The target is a CYTH domain-containing protein from the Parcubacteria group.

Target sequence: MAIVEVESKFLLSPEQHHTLLSRVRGGTLTSFSDTYYDKRNYVLTSRNWWLRRRGGAWELKVGHSGPKETSTVYEEVTGERAIARLLNISLDGGRFEQELRAEGYNSLVELITHRRTYTAGDFNITTDSVSADCGAFSYEICEIELLVPEGERDRAQARIAAYARELGFTPAPVRGKLIEYLWRHRKPHFDLLVERGVIDPVLS

Starting minibinder: MKELTPEEMEEELEKYFGPLKDKYIPKDIKRLGENAVTVMVLRFLEELRRIFREKGISKESIEELIEMAMDRIFEAVDAYKKR

Predicted complex (target, then binder):
Amino acid sequence: MAIVEVESKFLLSPEQHHTLLSRVRGGTLTSFSDTYYDKRNYVLTSRNWWLRRRGGAWELKVGHSGPKETSTVYEEVTGERAIARLLNISLDGGRFEQELRAEGYNSLVELITHRRTYTAGDFNITTDSVSADCGAFSYEICEIELLVPEGERDRAQARIAAYARELGFTPAPVRGKLIEYLWRHRKPHFDLLVERGVIDPVLS
Amino acid sequence: MKELTPEEMEEELEKYFGPLKDKYIPKDIKRLGENAVTVMVLRFLEELRRIFREKGISKESIEELIEMAMDRIFEAVDAYKKR
């Protein structure tokens, strides 16, 4: 059975944030650091692949659609050997990060996230406080998500939209944290991804 | 949780690999984009994980089985691309 995440992103005013807190349960705080990697020619992100290291663990997100699709589902790949195989990197004599750098991969950014996680019925809601570049980048974002069978994606989107309206949230295009960082701080990279169709040009 | 010997790993993989490959990987993959092919391979591997997990095989043995399967499935994909 294929269960998928369906989510929507929101930027909240202080009043909207207060309203959210009056309607939800939980508020578990987690903090983590994500370092994203690509080559100078952006070989991964330009094909809608996203490589990151969170703590000591590596993850590769592989987009279902190629660079000409803006709405995507991702497969997550964990494990250094699996990722190396997908990137055609040999692990014969070295550790994964060492071999990655030898192939020309370098960090794009380290994003530090402080996440609060709430629930309301079936909804999972997060609020993230994101920073990078010693505080030069900061971004606050809310996500409302549901886990549903693959065939129920459209109904889940409608449910999220209705709940967001109930909370008084503003429907608007909202960039994810890495895309927002690229837009503000790595504009040539952002522009390339728009040109390649990885990023929706309406959000640019 | 059941740790497998090398012989047992080969037996389990032989049992499931072929039928699952036929279900998940079309032979005419040249017509598909690289992302689509990669996703099909990943879906195939995840189904193998699910099967082995349901059989109570240990996490360590499952990782070895998936590594064996990954090498084989990419070799099969490469062979299909050259047709």

Nothing here has been tested at the bench: the structures and all effects on binding are a model's predictions.

Q: How does the starting binder respond to L42->I/E46->K in its second helix, together with E67->D in its third?

A: This design scores above the start and becomes the running best. I42 keeps leucine's contacts with target V62, E75 and V77 and also reaches L86. Where E46 had no steady partner, K46 forms a salt bridge with target E75 and hydrogen-bonds to the E76 backbone. D67 retains the salt bridge to target R81, though with less packing. A positive charge beside E75 makes chemical sense, but the three edits share the credit.

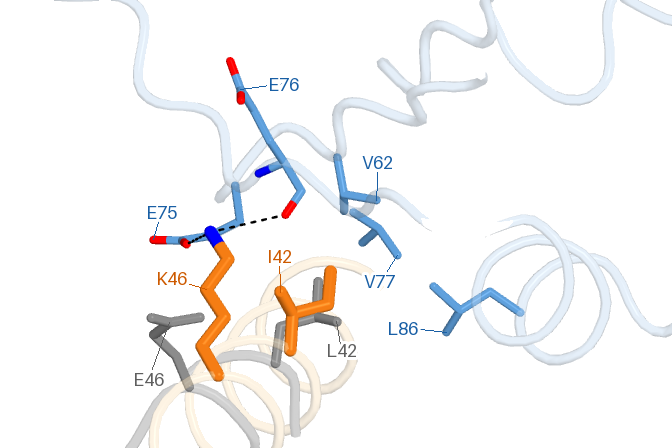
L42->I/E46->K beside target V62, E75, E76, V77 and L86, with old side chains gray, new ones orange and target residues blue. Here and below, any dashes link polar atoms that lie close in one sampled model; the text counts only contacts that most of the models share.

Q: What happens with T38->I/R43->Y/M70->Y?

A: It scores far below the running best, and the model cannot place the binder with confidence. Previously, T38 lay against target W49 and V62, R43 bonded to target H64 and E75, and M70 covered target A82, R85 and L86. Losing a charge pair or crowding the target's helix could each be responsible.

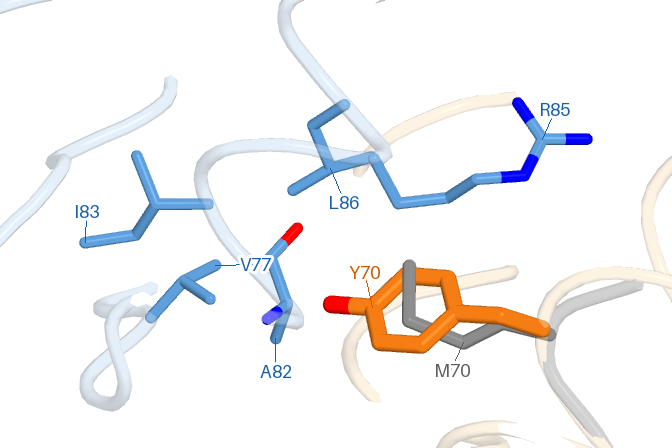
M70->Y, laid onto the earlier pose, with target V77, A82, I83, R85 and L86.

Q: What about T38->W/D67->Q/M70->F?

A: The design lands far below the running best. W38 still touches target W49 but trades V62 for L86, while binder I42 loses its own contact with L86. Neutral Q67 rests against target R81 without a salt bridge, and F70 touches the same residues as methionine did. The large rings may disturb the fit, though no single edit can be blamed.

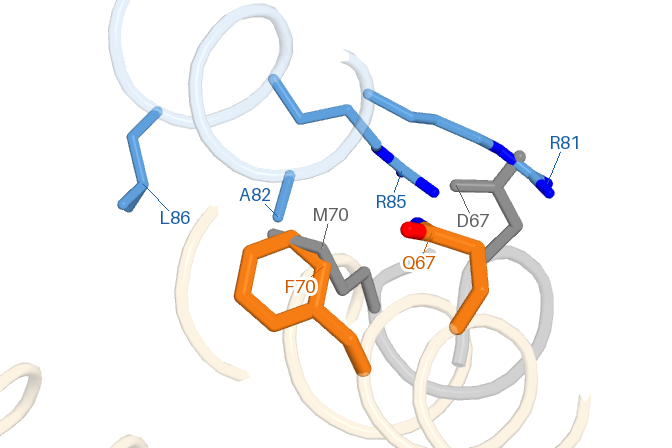
M70->F/D67->Q with target R81, A82, R85 and L86.

Q: How does A36->Y/R43->H/K46->I fare, all in the second helix?

A: It also scores far below the running best, with no reliable placement. Binder A36 had no steady contact, but R43 and K46 both paired with target E75. Mostly neutral histidine and nonpolar isoleucine would leave that acid without either partner, a plausible cause of the drop.

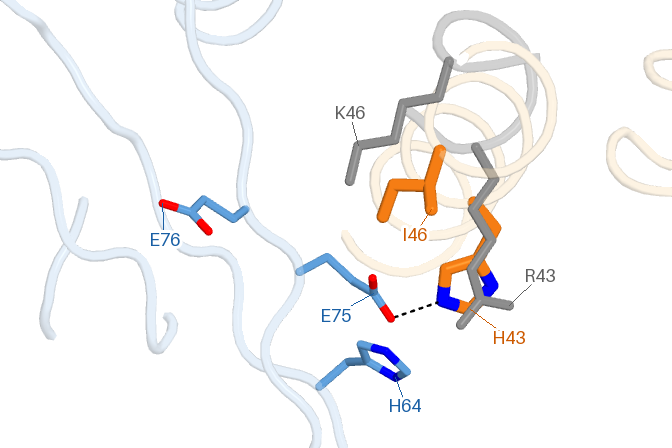
R43->H/K46->I with target H64, E75 and E76.

Q: What does N35->L do alone, in the same helix?

A: It scores below the running best. N35 hydrogen-bonded to target W49 and the backbones of R47 and G63. Leucine's side chain cannot make such bonds and leans on target H64 instead. The salt bridge from binder E34 to target R47 also disappears. In this setting, the new packing apparently does not repay the lost polar contacts.

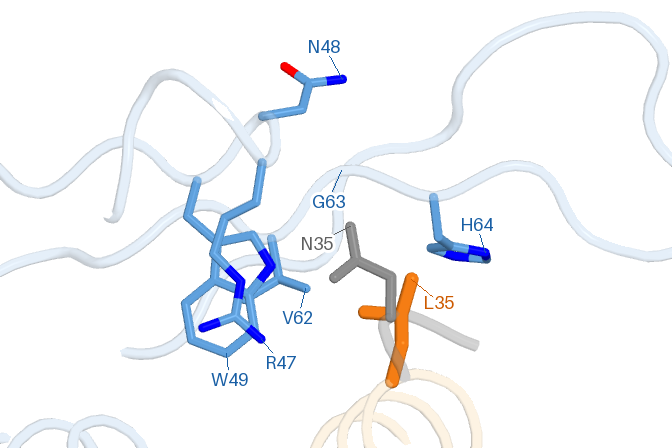
N35->L with target R47, N48, W49, V62, G63 and H64.

Q: And M70->V, in the third helix?

A: This one scores above the running best and takes its place. Methionine touched target A82, R85 and L86, whereas valine sits against R81, A82 and R85, and neighbouring binder D71 gains a salt bridge to R81. A compact nonpolar side chain may let the two helices settle together better. The gain comes even though binder N35 and K46 lose their hydrogen bonds to the target's backbone.

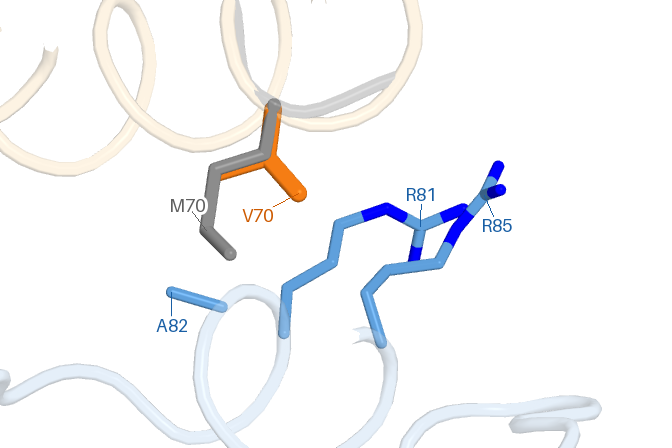
M70->V, with the old binder laid onto the new pose, beside target R81, A82 and R85.

Q: With V70 in place, where does I42->L/R43->W/D67->E lead?

A: The design falls far below the running best, and its position on the target is uncertain. Two edits restore starting residues: one at 42, where isoleucine reached target L86, and one at 67, beside target R81. The third replaces R43's salt bridge to target E75 with a bulky neutral ring. That makes it the likeliest culprit, although it is not tested alone.

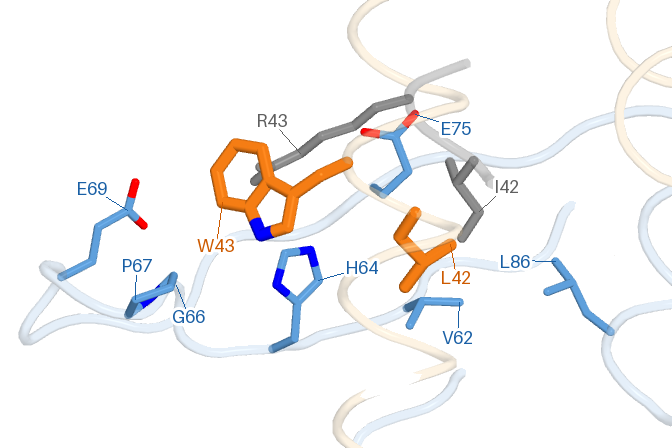
I42->L/R43->W with target V62, H64, G66, P67, E69, E75 and L86.

Q: What comes of L45->K, in the second helix?

A: It scores far below the running best and yields no dependable complex. L45 only grazed target A82, so lost contacts explain little. Leucine may support the binder's own fold, or lysine may be unwelcome near the target's R81 and R85.

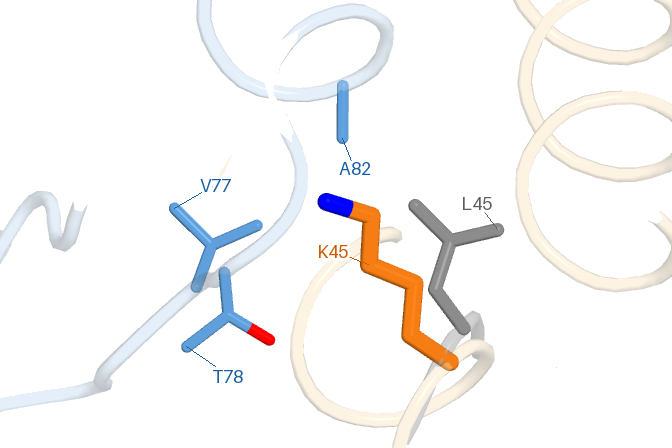
L45->K, laid onto the earlier pose, with target V77, T78 and A82.

Q: What is the effect of D67->N?

A: It scores about level with the running best, so D67 stays. In this background aspartate packs against target R81 without a salt bridge, and similarly sized asparagine does likewise. The charge seems dispensable here, perhaps because binder D71 already pairs with R81.

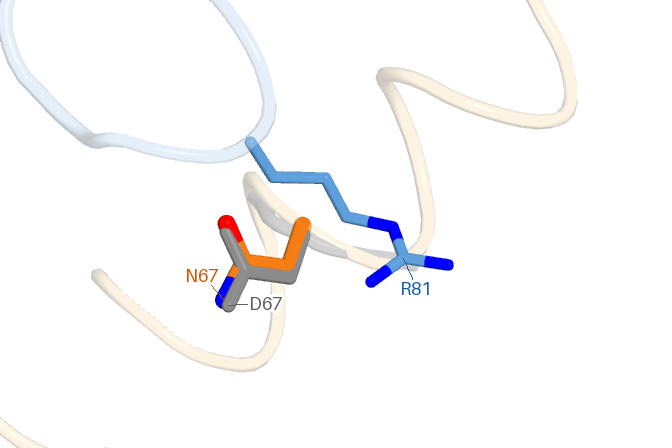
D67->N beside target R81.

Q: How about F74->E, further along the third helix?

A: The result is far below the running best. Phenylalanine lay against target R85 and L86, while glutamate only brushes R85. Binder V70 also loses target R81 and A82, and D71 its bridge to R81. Although an acid near arginine looks attractive, this spot appears to need a nonpolar surface covering L86 and the arginine's hydrocarbon stem.

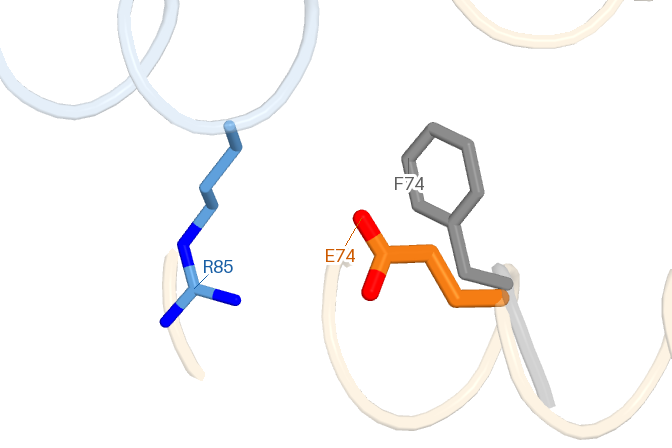
F74->E, with the old binder laid onto the new pose, beside target R85.

Q: What do K46->M/D71->P/F74->V do together?

A: They score far below the running best, leaving the model unsure where the binder sits. The edits remove K46's salt bridge to target E75, D71's bridges to target R81 and R85, and the ring that covered target L86. Proline may also distort the third helix. Any of these could contribute.

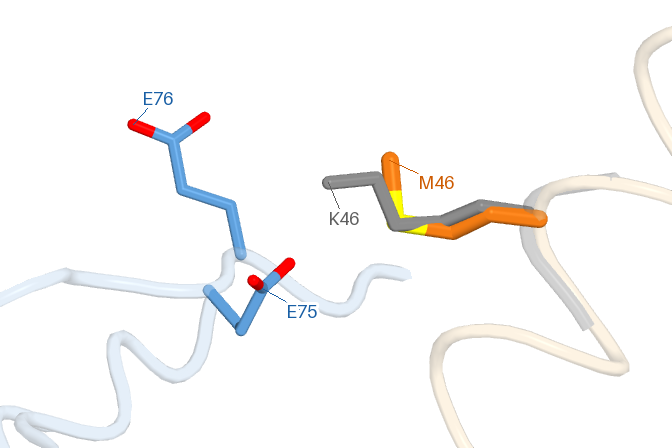
K46->M, laid onto the earlier pose, with target E75 and E76.

Q: How does V70->E compare?

A: It comes in far below the running best. Glutamate gains a salt bridge to target R85 but gives up valine's packing on R81 and A82. Binder D71 loses its bridge to R81, and F74 slips off target L86. One new charge pair seems poor compensation for a snug nonpolar fit.

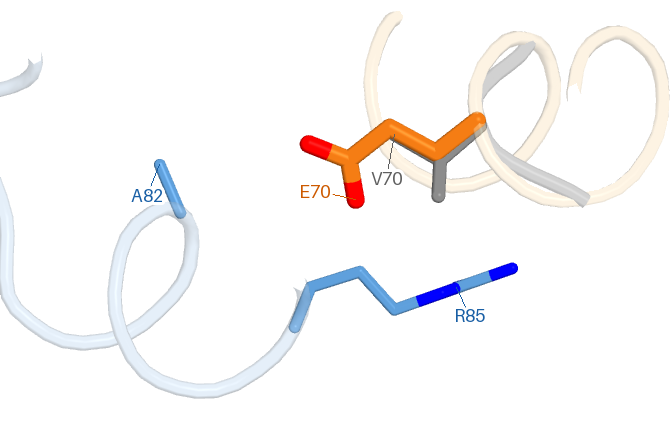
V70->E, with the old binder laid onto the new pose, beside target A82 and R85.

Q: And V70->S?

A: Serine too scores far below the running best. Of valine's contacts it keeps only target R85, and binder D71 again loses its bridge to R81. Binder N35 and K46 recover their hydrogen bonds to the target's backbone, as they do with glutamate, without rescuing the design. Smallness alone is evidently not enough; valine's nonpolar branches probably matter.

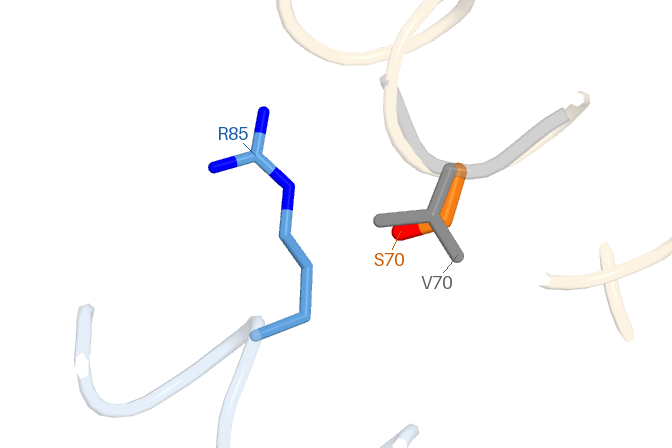
V70->S, with the old binder laid onto the new pose, beside target R85.

Q: What follows from N35->M/V70->F/F74->W?

A: This design scores far below the running best. M35 exchanges a hydrogen bond to target R47 for packing on W49 and V62, while binder T38 loses W49. F70 misses target R81, and both W74 and binder I42 lose target L86. Larger side chains may hold the surfaces apart, but their separate effects are unknown.

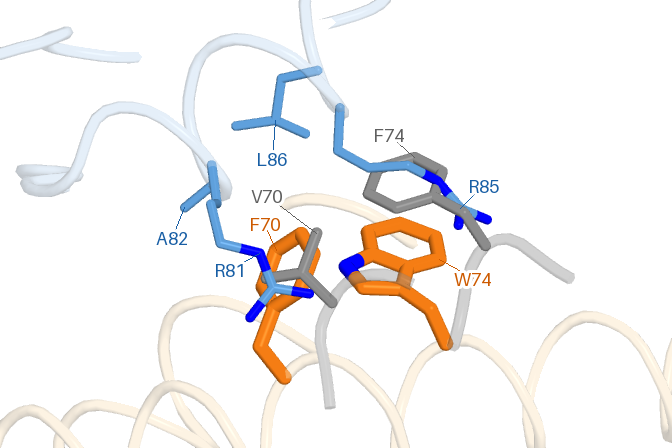
V70->F/F74->W with target R81, A82, R85 and L86.

Q: What does N35->L do in the binder that carries V70?

A: It scores above the running best and is carried forward. Leucine again rests on target H64, but the asparagine it replaces now holds only a hydrogen bond to target R47, rather than its earlier network. With less to lose, the exchange seems to pay. The two backgrounds differ only at position 70, so an edit's value can depend on a residue in another helix.

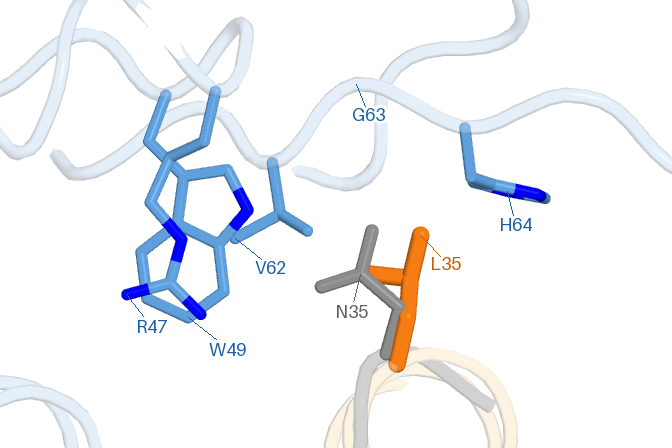
N35->L with target R47, W49, V62, G63 and H64.

That design is the best overall. It carries N35->L/L42->I/E46->K/E67->D/M70->V and scores far above the start, with a confidently predicted interface.

Final minibinder: MKELTPEEMEEELEKYFGPLKDKYIPKDIKRLGELAVTVMVIRFLKELRRIFREKGISKESIEELIDMAVDRIFEAVDAYKKR

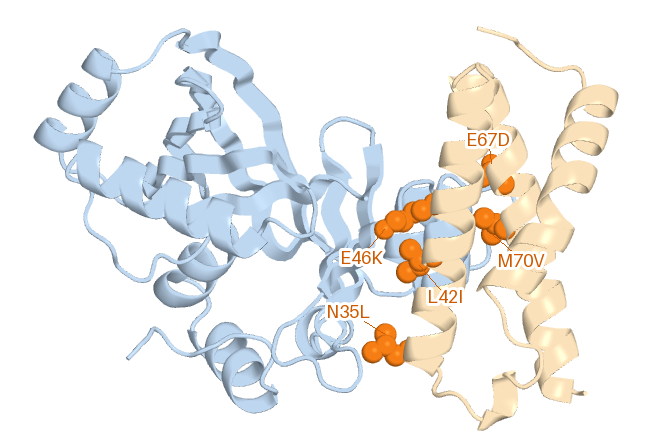
The whole final complex, with the target pale blue, the binder pale orange and side chains that differ from the start as orange spheres.

The predictions favor a binder that meets the target's strands with moderately sized side chains from its second helix: T38 on W49, V39 on H64 and E75, and I42 among V62, E75, V77 and L86. Leucine at binder position 35, against target H64, is preferred once V70 is present. Positive R43 and K46 flank target E75, though their importance is inferred only from combined edits.

Against the target's helix, the predictions favor compact, nonpolar V70 at A82, aromatic F74 over R85 and L86, and acidic D71 pairing with R81 and R85. Binder position 67 accepts aspartate or asparagine. They argue against lysine in place of L45, polar or charged residues at 70 and an acid at 74. Every design that adds an aromatic ring or enlarges one at the interface also does poorly, although always alongside other edits.